# Antibody Fv variants against pyridoxamine 5'-phosphate oxidase

The target is a bacterial pyridoxamine 5'-phosphate oxidase.

Target sequence: MSKMTSTERETYLADLHVGVIGVERPDRAPLTVPIWYAYEPGGEVLVSSLAGSLKARLITAAGRFPITAQDETYPYRYVTAEGALTSIETADDATMSAIAIRYLGEEGGRAFVESFARDHPDAESLLFRMRPEHWLSVDYSKES

Starting Fv, with heavy (HC) and light (LC) chains each numbered sequentially: VH: EVTLKESGPALVKPTQTLTLTCTFSGFSLSEPANGVGWIRQPPGKALEWLANIKWNDEKYYNPSLKNRLTISKDTSKNQVVLTMTNMDPVDTATYYCARLFSVTHDVWGQGTMVTVSS VL: DIQMTQSPSSLSASVGDRVTITCLASEDILFLLAWYQQKPGKAPKLLIYAADFLQSGVPSRFSGSGSGTDYTLTISSLQPEDFATYYCQQSRSYPYTFGGGTKVEIK

Computed backbone of the complex, before any changes:
């Protein structure tokens, strides 16, 4: 009885969390990394990474990934969503800024983007969209 | 197993409209990440991308042919249709459909040769 | 539009030779590049995607490399069945343009 409803798990994933993605690769354990993401209930999961990074290369090759979000304190909750990529695009500045602002706030997010652009003036990022097809969710506060 | 097959007329007169159908199996356009693209190849020449249609009905056309091309899908029949207006002898080519998976044309049909002449 | 320039347009090589084919993009394509093999009278077959990932069922003698604007397909030990024309295709931006092709002939 600790599973979330569809509405609860989508709302949870849409709340602010640092997600963790797992990315399959041949002949090694999957790559797991923390990542900023965006999600709205009923929609797609958006993640970005520098073009050519190990993350971006493996996500492109796999064509799919899961993302997990979790509580850091008791009682614990977590949601995993997984599915295939629906698009790979060059990330635009507005989208990158919106994600950074979501996690760091207006001033912190703008400072982060400005610092990144200064330190990596020729860098381009890829934006990956994934439609959740399968879910796993637990809310331990429901156990009583 | 993913397969695709092109069908349509082998001969078309100049100015006529070409209609090609791609019938596929082993995947569905109801599934995210899937799409279908059309590519042509004039005899002895390089491949030329024409159009893509994605599972969510997003459509992209080669801008050099944009006013001549229309792409559509029938998800329940596993078909994609390409229409190309005002055919000219320079449009003589083998026409391929291919599955678009994410951003890659990963499985191709055998192709159908279309000759444009009077 | 992103132009893709393949070189050489043709080459002749012996069985066992190492063969390299180069694709030059007019702007950075962010590793979004595929390589295809096409034998006479046949449809293209995907060999490499995302610049250096080998498609399932493709022999390991094929490999991809490169970054930015410069990408390479390598056949480490040419076999008789590798006689074909090879094409690259970028997928960074529409239109998804192909290179002009490289015809590989066996001496």
């Amino acid at each position: 009885m600790s599973k979330m409803t569809s509405t609860e798990r989508e709302t949870y994933l849409a709340d602010l969390h640092v997600g963790v993605i797992g990315v399959e690769r041949p002949d090694r354990a999957p790559l797991t990394v923390p990542i900023w993401y965006a999600y709205e209930p009923g929609g797609e999961v958006l993640v970005s990474s520098l073009a050519g990074s190990l993350k971006a290369r493996l996500i492109t090759a796999a064509g799919r990934f899961p993302i997990t979000a979790q509580d850091e304190t008791y009682p614990y909750r977590y949601v995993t969503a997984e599915g295939a990529l629906t698009s790979i695009e060059t990330a635009d500045d507005a989208t990158m800024s919106a994600i950074a602002i979501r996690y760091l706030g207006e001033e912190g997010g703008r400072a982060f983007v400005e610092s990144f652009a200064r330190d990596h003036p020729d860098a381009e990022s890829l934006l990956f969209r994934m439609r959740p097809e399968h879910w796993l969710s637990v809310d331990y506060s429901k156990e009583s | 197993e993913v397969t695709l097959k092109e069908s349509g007329p082998a001969l078309v007169k100049p100015t006529q409209t070409l209609t090609l159908t791609c019938t596929f199996s082993g995947f569905s356009l109801s599934e995210p990440a899937n799409g279908v693209g059309w590519i042509r190849q004039p005899p002895g020449k390089a491949l030329e991308w024409l159009a893509n249609i994605k599972w969510n009905d997003e459509k992209y056309y080669n801008p050099s042919l944009k006013n001549r091309l229309t792409i559509s899908k029938d998800t329940s029949k596993n078909q994609v249709v390409l229409t190309m207006t005002n055919m000219d002898p320079v449009d003589t080519a083998t026409y391929y459909c291919a599955r678009l998976f994410s951003v890659t044309h990963d499985v191709w049909g055998q192709g159908t040769m279309v000759t444009v002449s009077s | 539009d992103i132009q893709m320039t393949q070189s050489p347009s043709s080459l002749s090589a012996s069985v066992g030779d190492r063969v390299t084919i180069t694709c030059l993009a007019s702007e950075d394509i962010l590793f979004l590049l595929a390589w295809y093999q096409q034998k006479p009278g046949k449809a293209p077959k995907l060999l490499i995607y995302a610049a250096d990932f080998l498609q399932s069922g493709v022999p390991s003698r094929f490999s991809g490399s490169g970054s930015g604007t410069d990408y390479t397909l390598t056949i480490s030990s040419l076999q008789p069945e590798d006689f074909a024309t090879y094409y690259c295709q970028q997928s960074r931006s529409y239109p998804y343009t192909f290179g002009g092709g490289t015809k590989v002939e066996i001496k």

All structures and binding effects described here are computed predictions; none is a measurement.

## LC F to I at position 53

Changing LC F to I at position 53 yields a looser predicted binder than the starting design, which remains the current lead. The CDR-L2 phenylalanine lies against target R57, L58 and A61, all on one helix. The mutant cannot be placed reliably, so we can only infer that β-branched isoleucine fits this surface less well.

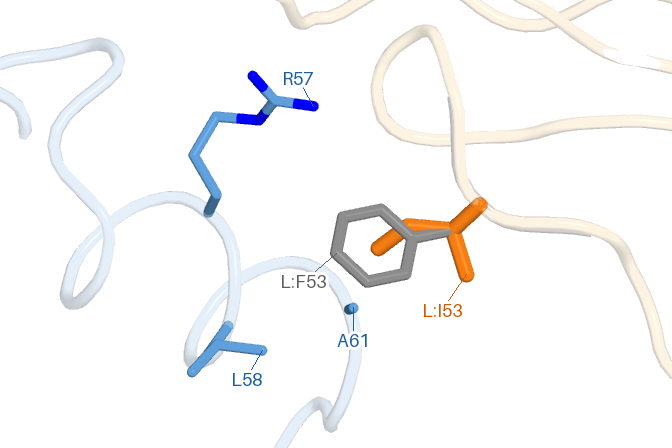
LC F to I at position 53, laid onto the earlier pose, with the old side chain gray, the new one orange, and target R57, L58 and A61 blue. The close-ups each come from a single predicted structure, whose polar contacts are dashed; the text goes by what most predictions agree on, which may be fewer bonds.

## LC R to E at position 92

The sequence containing LC R to E at position 92 is predicted to bind more loosely, so arginine stays. From CDR-L3 it hydrogen-bonds to target T90 and forms a salt bridge with target E124. The mutant's geometry is uncertain, but glutamate would plausibly turn that attraction into repulsion.

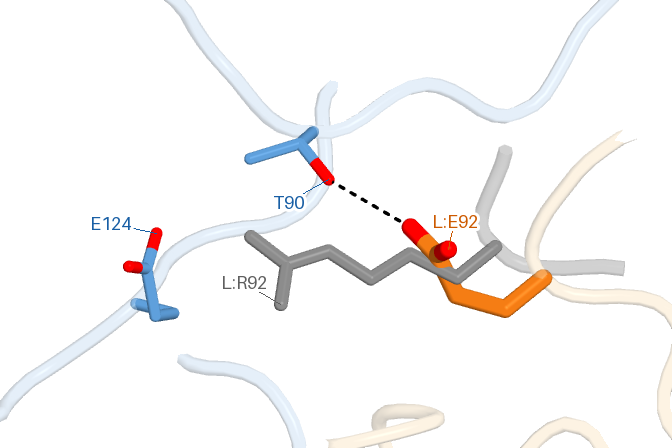
LC R to E at position 92, with target T90 and E124.

## LC D to F at position 52

The next change is LC D to F at position 52, and predicted binding declines. The aspartate pairs with target R57, a salt bridge that a neutral ring cannot make. That loss is the likely cost, although there is no dependable model of the mutant complex. The aspartate is kept.

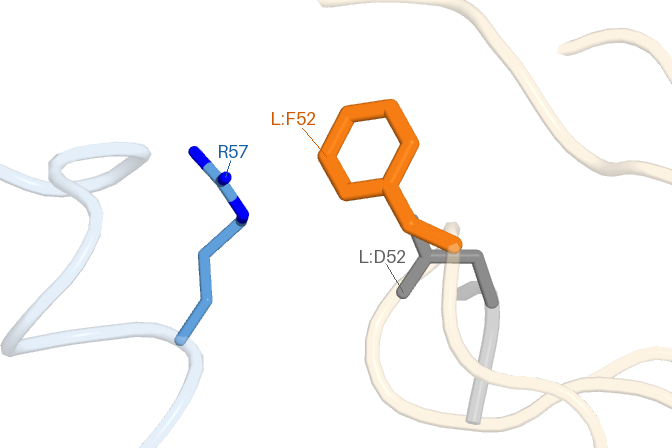
LC D to F at position 52, with target R57.

## HC A to N at position 33 and S to G at position 102

Together, HC A to N at position 33 and HC S to G at position 102 yield a weaker predicted binder, and neither is kept. The alanine only grazes target A84, L85 and T86, and the serine brushes target L85 and I88. With two changes and no trustworthy placement of the mutant, these faint contacts do not explain the decline.

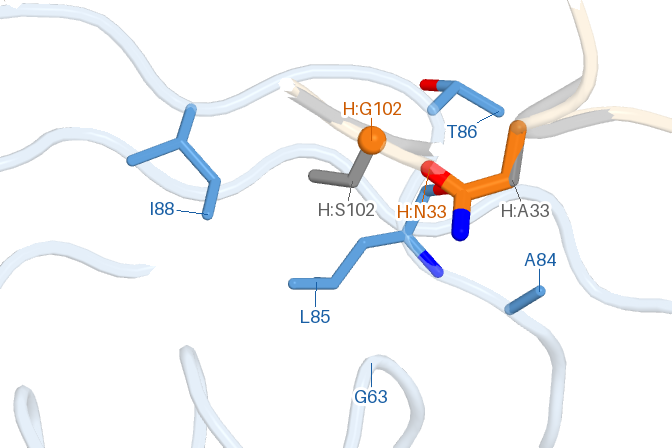
HC A to N at position 33 and S to G at position 102, laid onto the earlier pose, with target G63, A84, L85, T86 and I88.

## LC F to I at position 31

The mutant containing LC F to I at position 31 is expected to bind more loosely and is set aside. The CDR-L1 ring rests on target A51, G52 and R57. Where isoleucine would sit is unclear, but it is also hydrophobic, which suggests that the ring's reach or flatness matters.

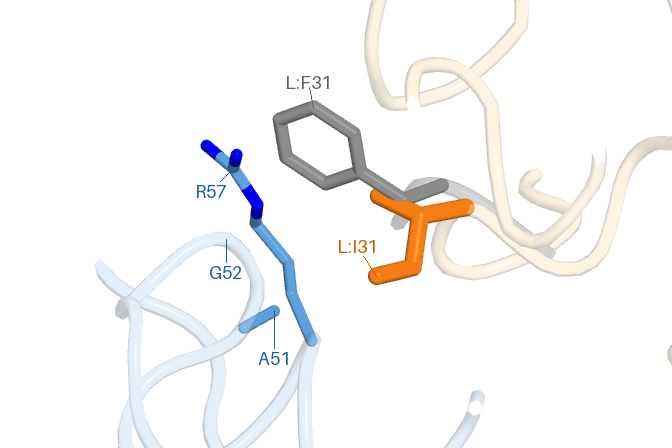
LC F to I at position 31, with target A51, G52 and R57.

## HC A to P at position 33

Here the change is HC A to P at position 33, and computed binding improves, making this the current lead. Where alanine skimmed target A84 to T86, proline settles against target G63 and R64, and the backbone of HC P32 gains a hydrogen bond to that arginine. Proline restricts the backbone and may hold CDR-H1 in a suitable shape.

Elsewhere, LC L32 meets target T60, and LC D28 approaches the like-charged target E124. HC V103 leaves target I88, and LC L30 leaves target T90.

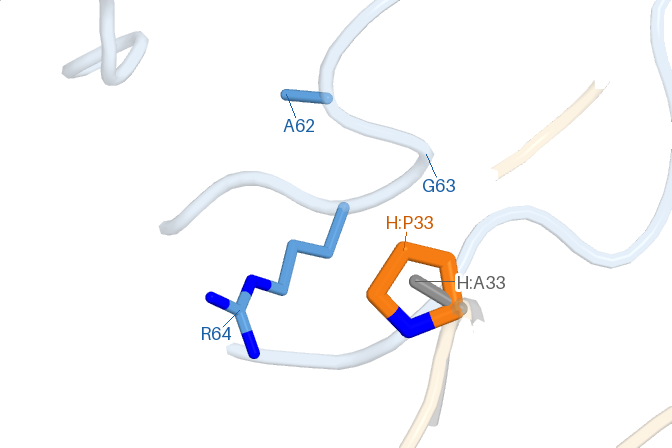
HC A to P at position 33, with the old binder laid onto the new pose beside target A62, G63 and R64.

## LC F to L at position 53

Applying LC F to L at position 53 yields a binder predicted to be about equivalent to the current lead, which stands. Phenylalanine now covers target L54, R57 and L58, whereas leucine keeps only R57. A new hydrogen bond from LC S56 to target D27 may compensate. Leucine's shape may also suit the site better than isoleucine's, though the two are tried in different backgrounds.

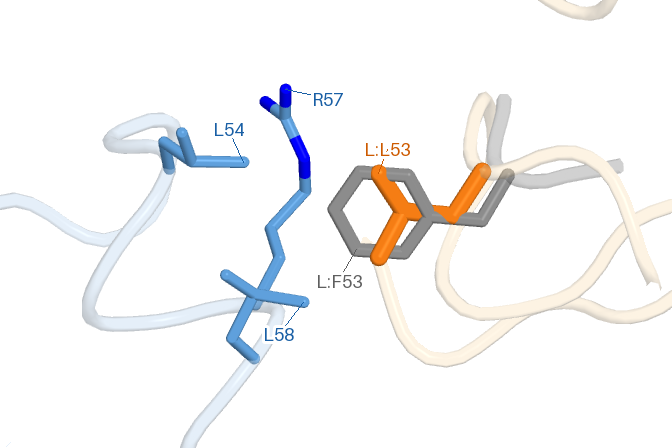
LC F to L at position 53, with target L54, R57 and L58.

## LC F to Q at position 31

The sequence containing LC F to Q at position 31 is predicted to bind far more loosely and is dropped. No convincing bound arrangement emerges. A flexible, polar amide is presumably a poor substitute for the ring lying across target A51, G52 and R57.

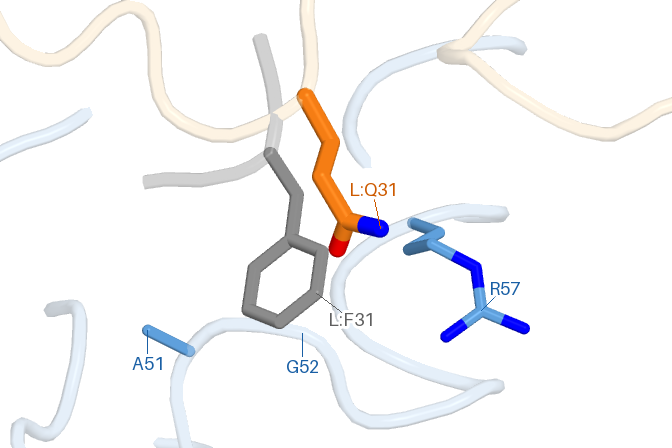
LC F to Q at position 31, with target A51, G52 and R57.

## LC F to P at position 31

The change is now LC F to P at position 31, and predicted binding declines steeply, so phenylalanine stays. The mutant's position on the target is unresolved. Proline probably cannot span target A51, G52 and R57 as the aromatic ring does, and it may distort CDR-L1.

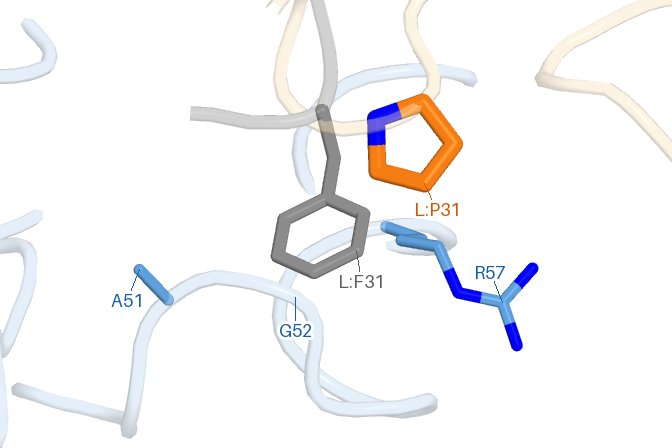
LC F to P at position 31, with target A51, G52 and R57.

## LC A to L at position 51

Changing LC A to L at position 51 yields a tighter predicted binder, which becomes the current lead. Alanine has no consistent contact with the target, and leucine just reaches target R57. Meanwhile LC F31 loses its contact with that arginine, and LC D28 no longer sits close to target E124. Reduced repulsion could help, but the contacts offer little firm explanation.

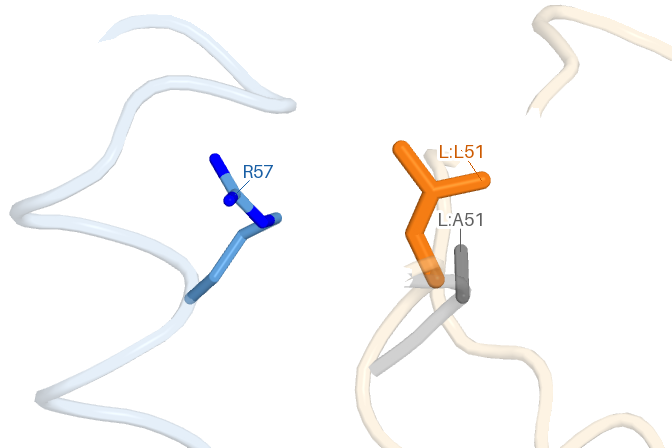
LC A to L at position 51, with target R57.

## LC D to L at position 28

The mutant containing LC D to L at position 28 is computed to bind far more loosely and is not kept. Both side chains only skim target E124, and LC F31 actually gains contacts with target A56, R57 and T60. Removing an acid near another acid looks sensible on paper, and the contacts do not account for the loss.

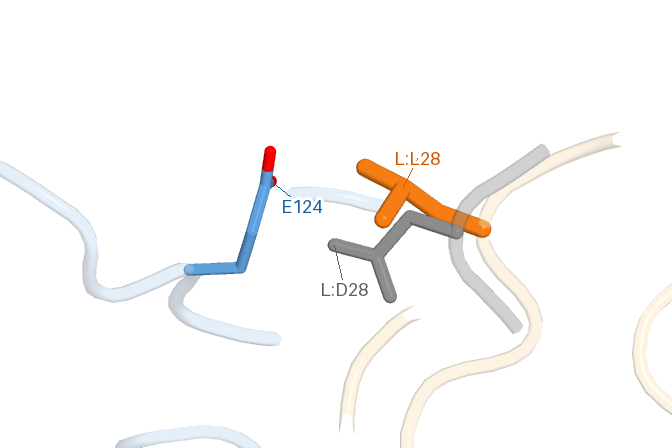
LC D to L at position 28, with target E124.

## HC P to A at position 33

With the change of HC P to A at position 33, modelled binding declines, so proline is retained. Alanine still meets target G63 but loses R64, and the HC P32 backbone hydrogen bond goes too. Other contacts reshuffle, with LC L30 regaining target T90 and HC V103 leaving target T60. The reversal supports the idea that proline organizes this loop.

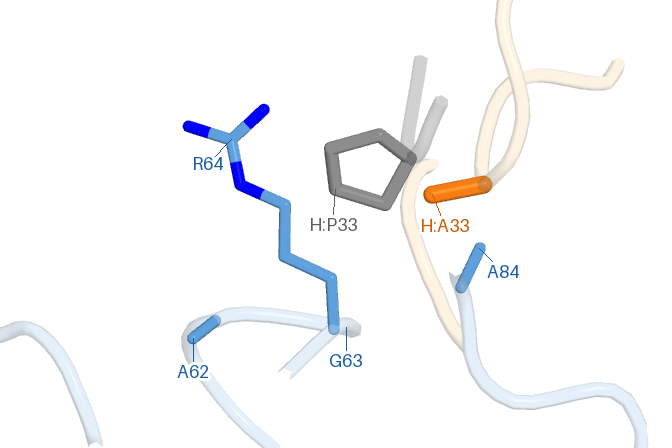
HC P to A at position 33, with target A62, G63, R64 and A84.

## LC L to Q at position 32 and D to I at position 52

Combining LC L to Q at position 32 with LC D to I at position 52 yields a far looser predicted binder, and both are discarded. In the current lead, the leucine leans on target T60 and the aspartate pairs with target R57. The mutant has no reliable placement. Isoleucine cannot keep the salt bridge, but the cost cannot be divided between the changes.

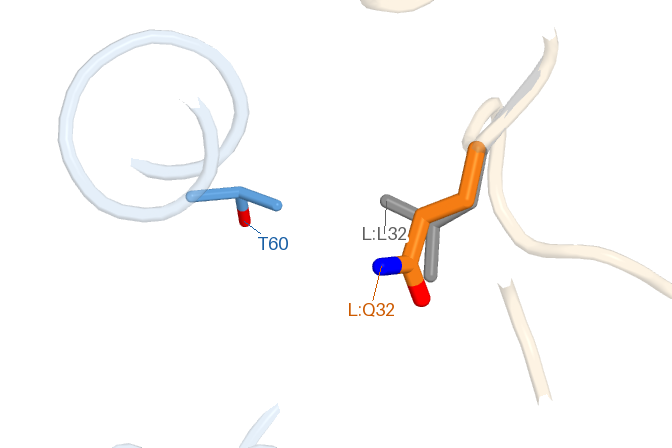
LC L to Q at position 32, laid onto the earlier pose, with target T60.

## HC F to T at position 101 and LC Y to I at position 49

The sequence containing HC F to T at position 101 and LC Y to I at position 49 is predicted to bind far more loosely, so the current lead stands. Threonine loses the CDR-H3 ring's light contact with target A62 and A61, while isoleucine, like the framework tyrosine, still rests on that A61.

The HC P32 hydrogen bond to target R64 disappears, as do contacts from HC W55 to target A84 and HC V103 to target T60. New contacts from HC P33 and LC A50 apparently do not compensate. Either ring might help position the surrounding loops.

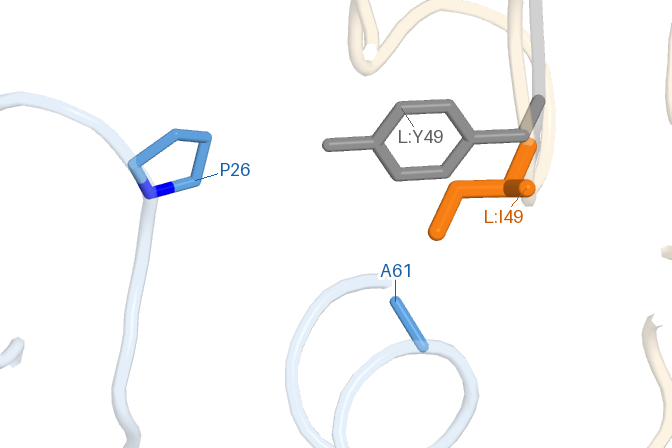
LC Y to I at position 49, with target P26 and A61.

## HC S to V at position 102 and LC F to Y at position 31

Two changes are made, HC S to V at position 102 and LC F to Y at position 31, and predicted binding improves. Both enter the current lead. Valine trades serine's hydrogen bond to the target T60 backbone for glancing contacts with target T60, G63, L85 and I88.

Where phenylalanine covered target A51 and G52, tyrosine lies against target A51, A56, R57, T60 and L126, and hydrogen-bonds to T60 and the A56 backbone. The Fv also shifts, bringing HC P32 and W55 onto target T86 and giving up the hydrogen bond to target R64. The hydroxyl is an attractive explanation, but neither change is tested alone.

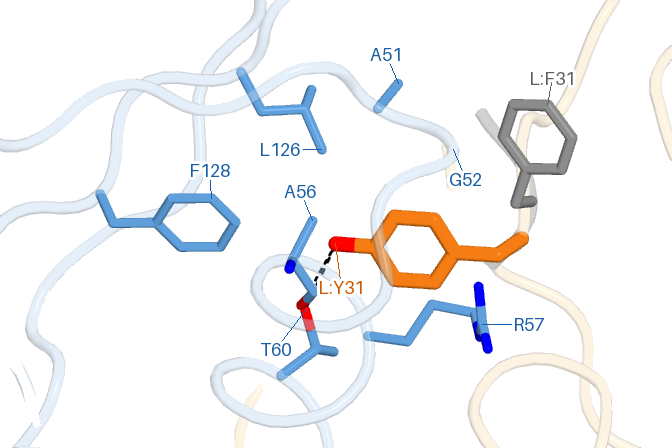
LC F to Y at position 31, with target A51, G52, A56, R57, T60, L126 and F128.

## LC L to F at position 32

Applying LC L to F at position 32 yields a tighter predicted binder and is carried forward. Leucine by now hardly reaches target T60, whereas phenylalanine sits against target I88 and L126, two hydrophobic strand residues. Covering them seems to outweigh LC L30 leaving target L126 and LC Y31 leaving target A51.

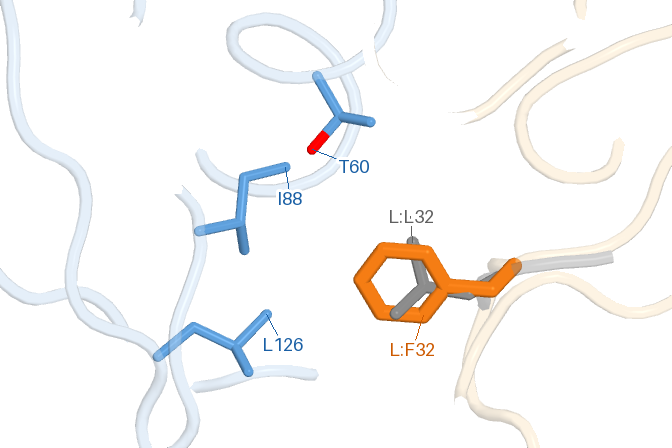
LC L to F at position 32, with target T60, I88 and L126.

## The resulting design and what the target favors

The best design carries HC P33 and V102 with LC Y31, F32 and L51. It is predicted to bind far better than the start, through a confidently modelled interface.

Its sequence is: VH: EVTLKESGPALVKPTQTLTLTCTFSGFSLSEPPNGVGWIRQPPGKALEWLANIKWNDEKYYNPSLKNRLTISKDTSKNQVVLTMTNMDPVDTATYYCARLFVVTHDVWGQGTMVTVSS VL: DIQMTQSPSSLSASVGDRVTITCLASEDILYFLAWYQQKPGKAPKLLIYALDFLQSGVPSRFSGSGSGTDYTLTISSLQPEDFATYYCQQSRSYPYTFGGGTKVEIK

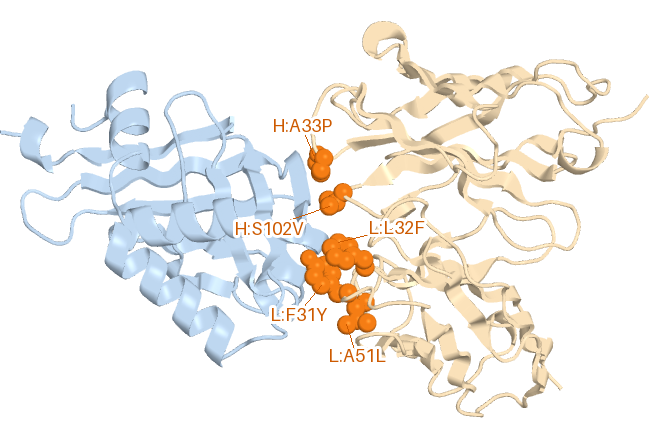
The whole final complex, with the target pale blue, the binder pale orange, and side chains that differ from the start as orange spheres.

The predictions favor aromatic side chains in CDR-L1. LC Y31 combines packing with hydrogen bonds to the target helix at A56 and T60, and LC F32 covers target I88 and L126. Complementary charges flank them, with LC D52 facing target R57 and LC R92 facing target E124. LC Y49 and F53 cover the helix around target A61, although leucine appears tolerable at LC 53. Leucine is also preferred to alanine at LC 51, for unclear reasons.

On the heavy chain, the predictions favor proline at 33, probably for loop shape. HC P32 and W55 rest on target T86, HC F101 meets target A62 and G63, and HC E31 pairs with target R131 despite the nearby target E133.

They argue against removing either light-chain salt bridge, placing a nonaromatic residue at LC 31, or using isoleucine at LC 53. They also disfavor giving up the HC 101 and LC 49 rings together, and replacing LC D28 with leucine, however peripheral that aspartate looks.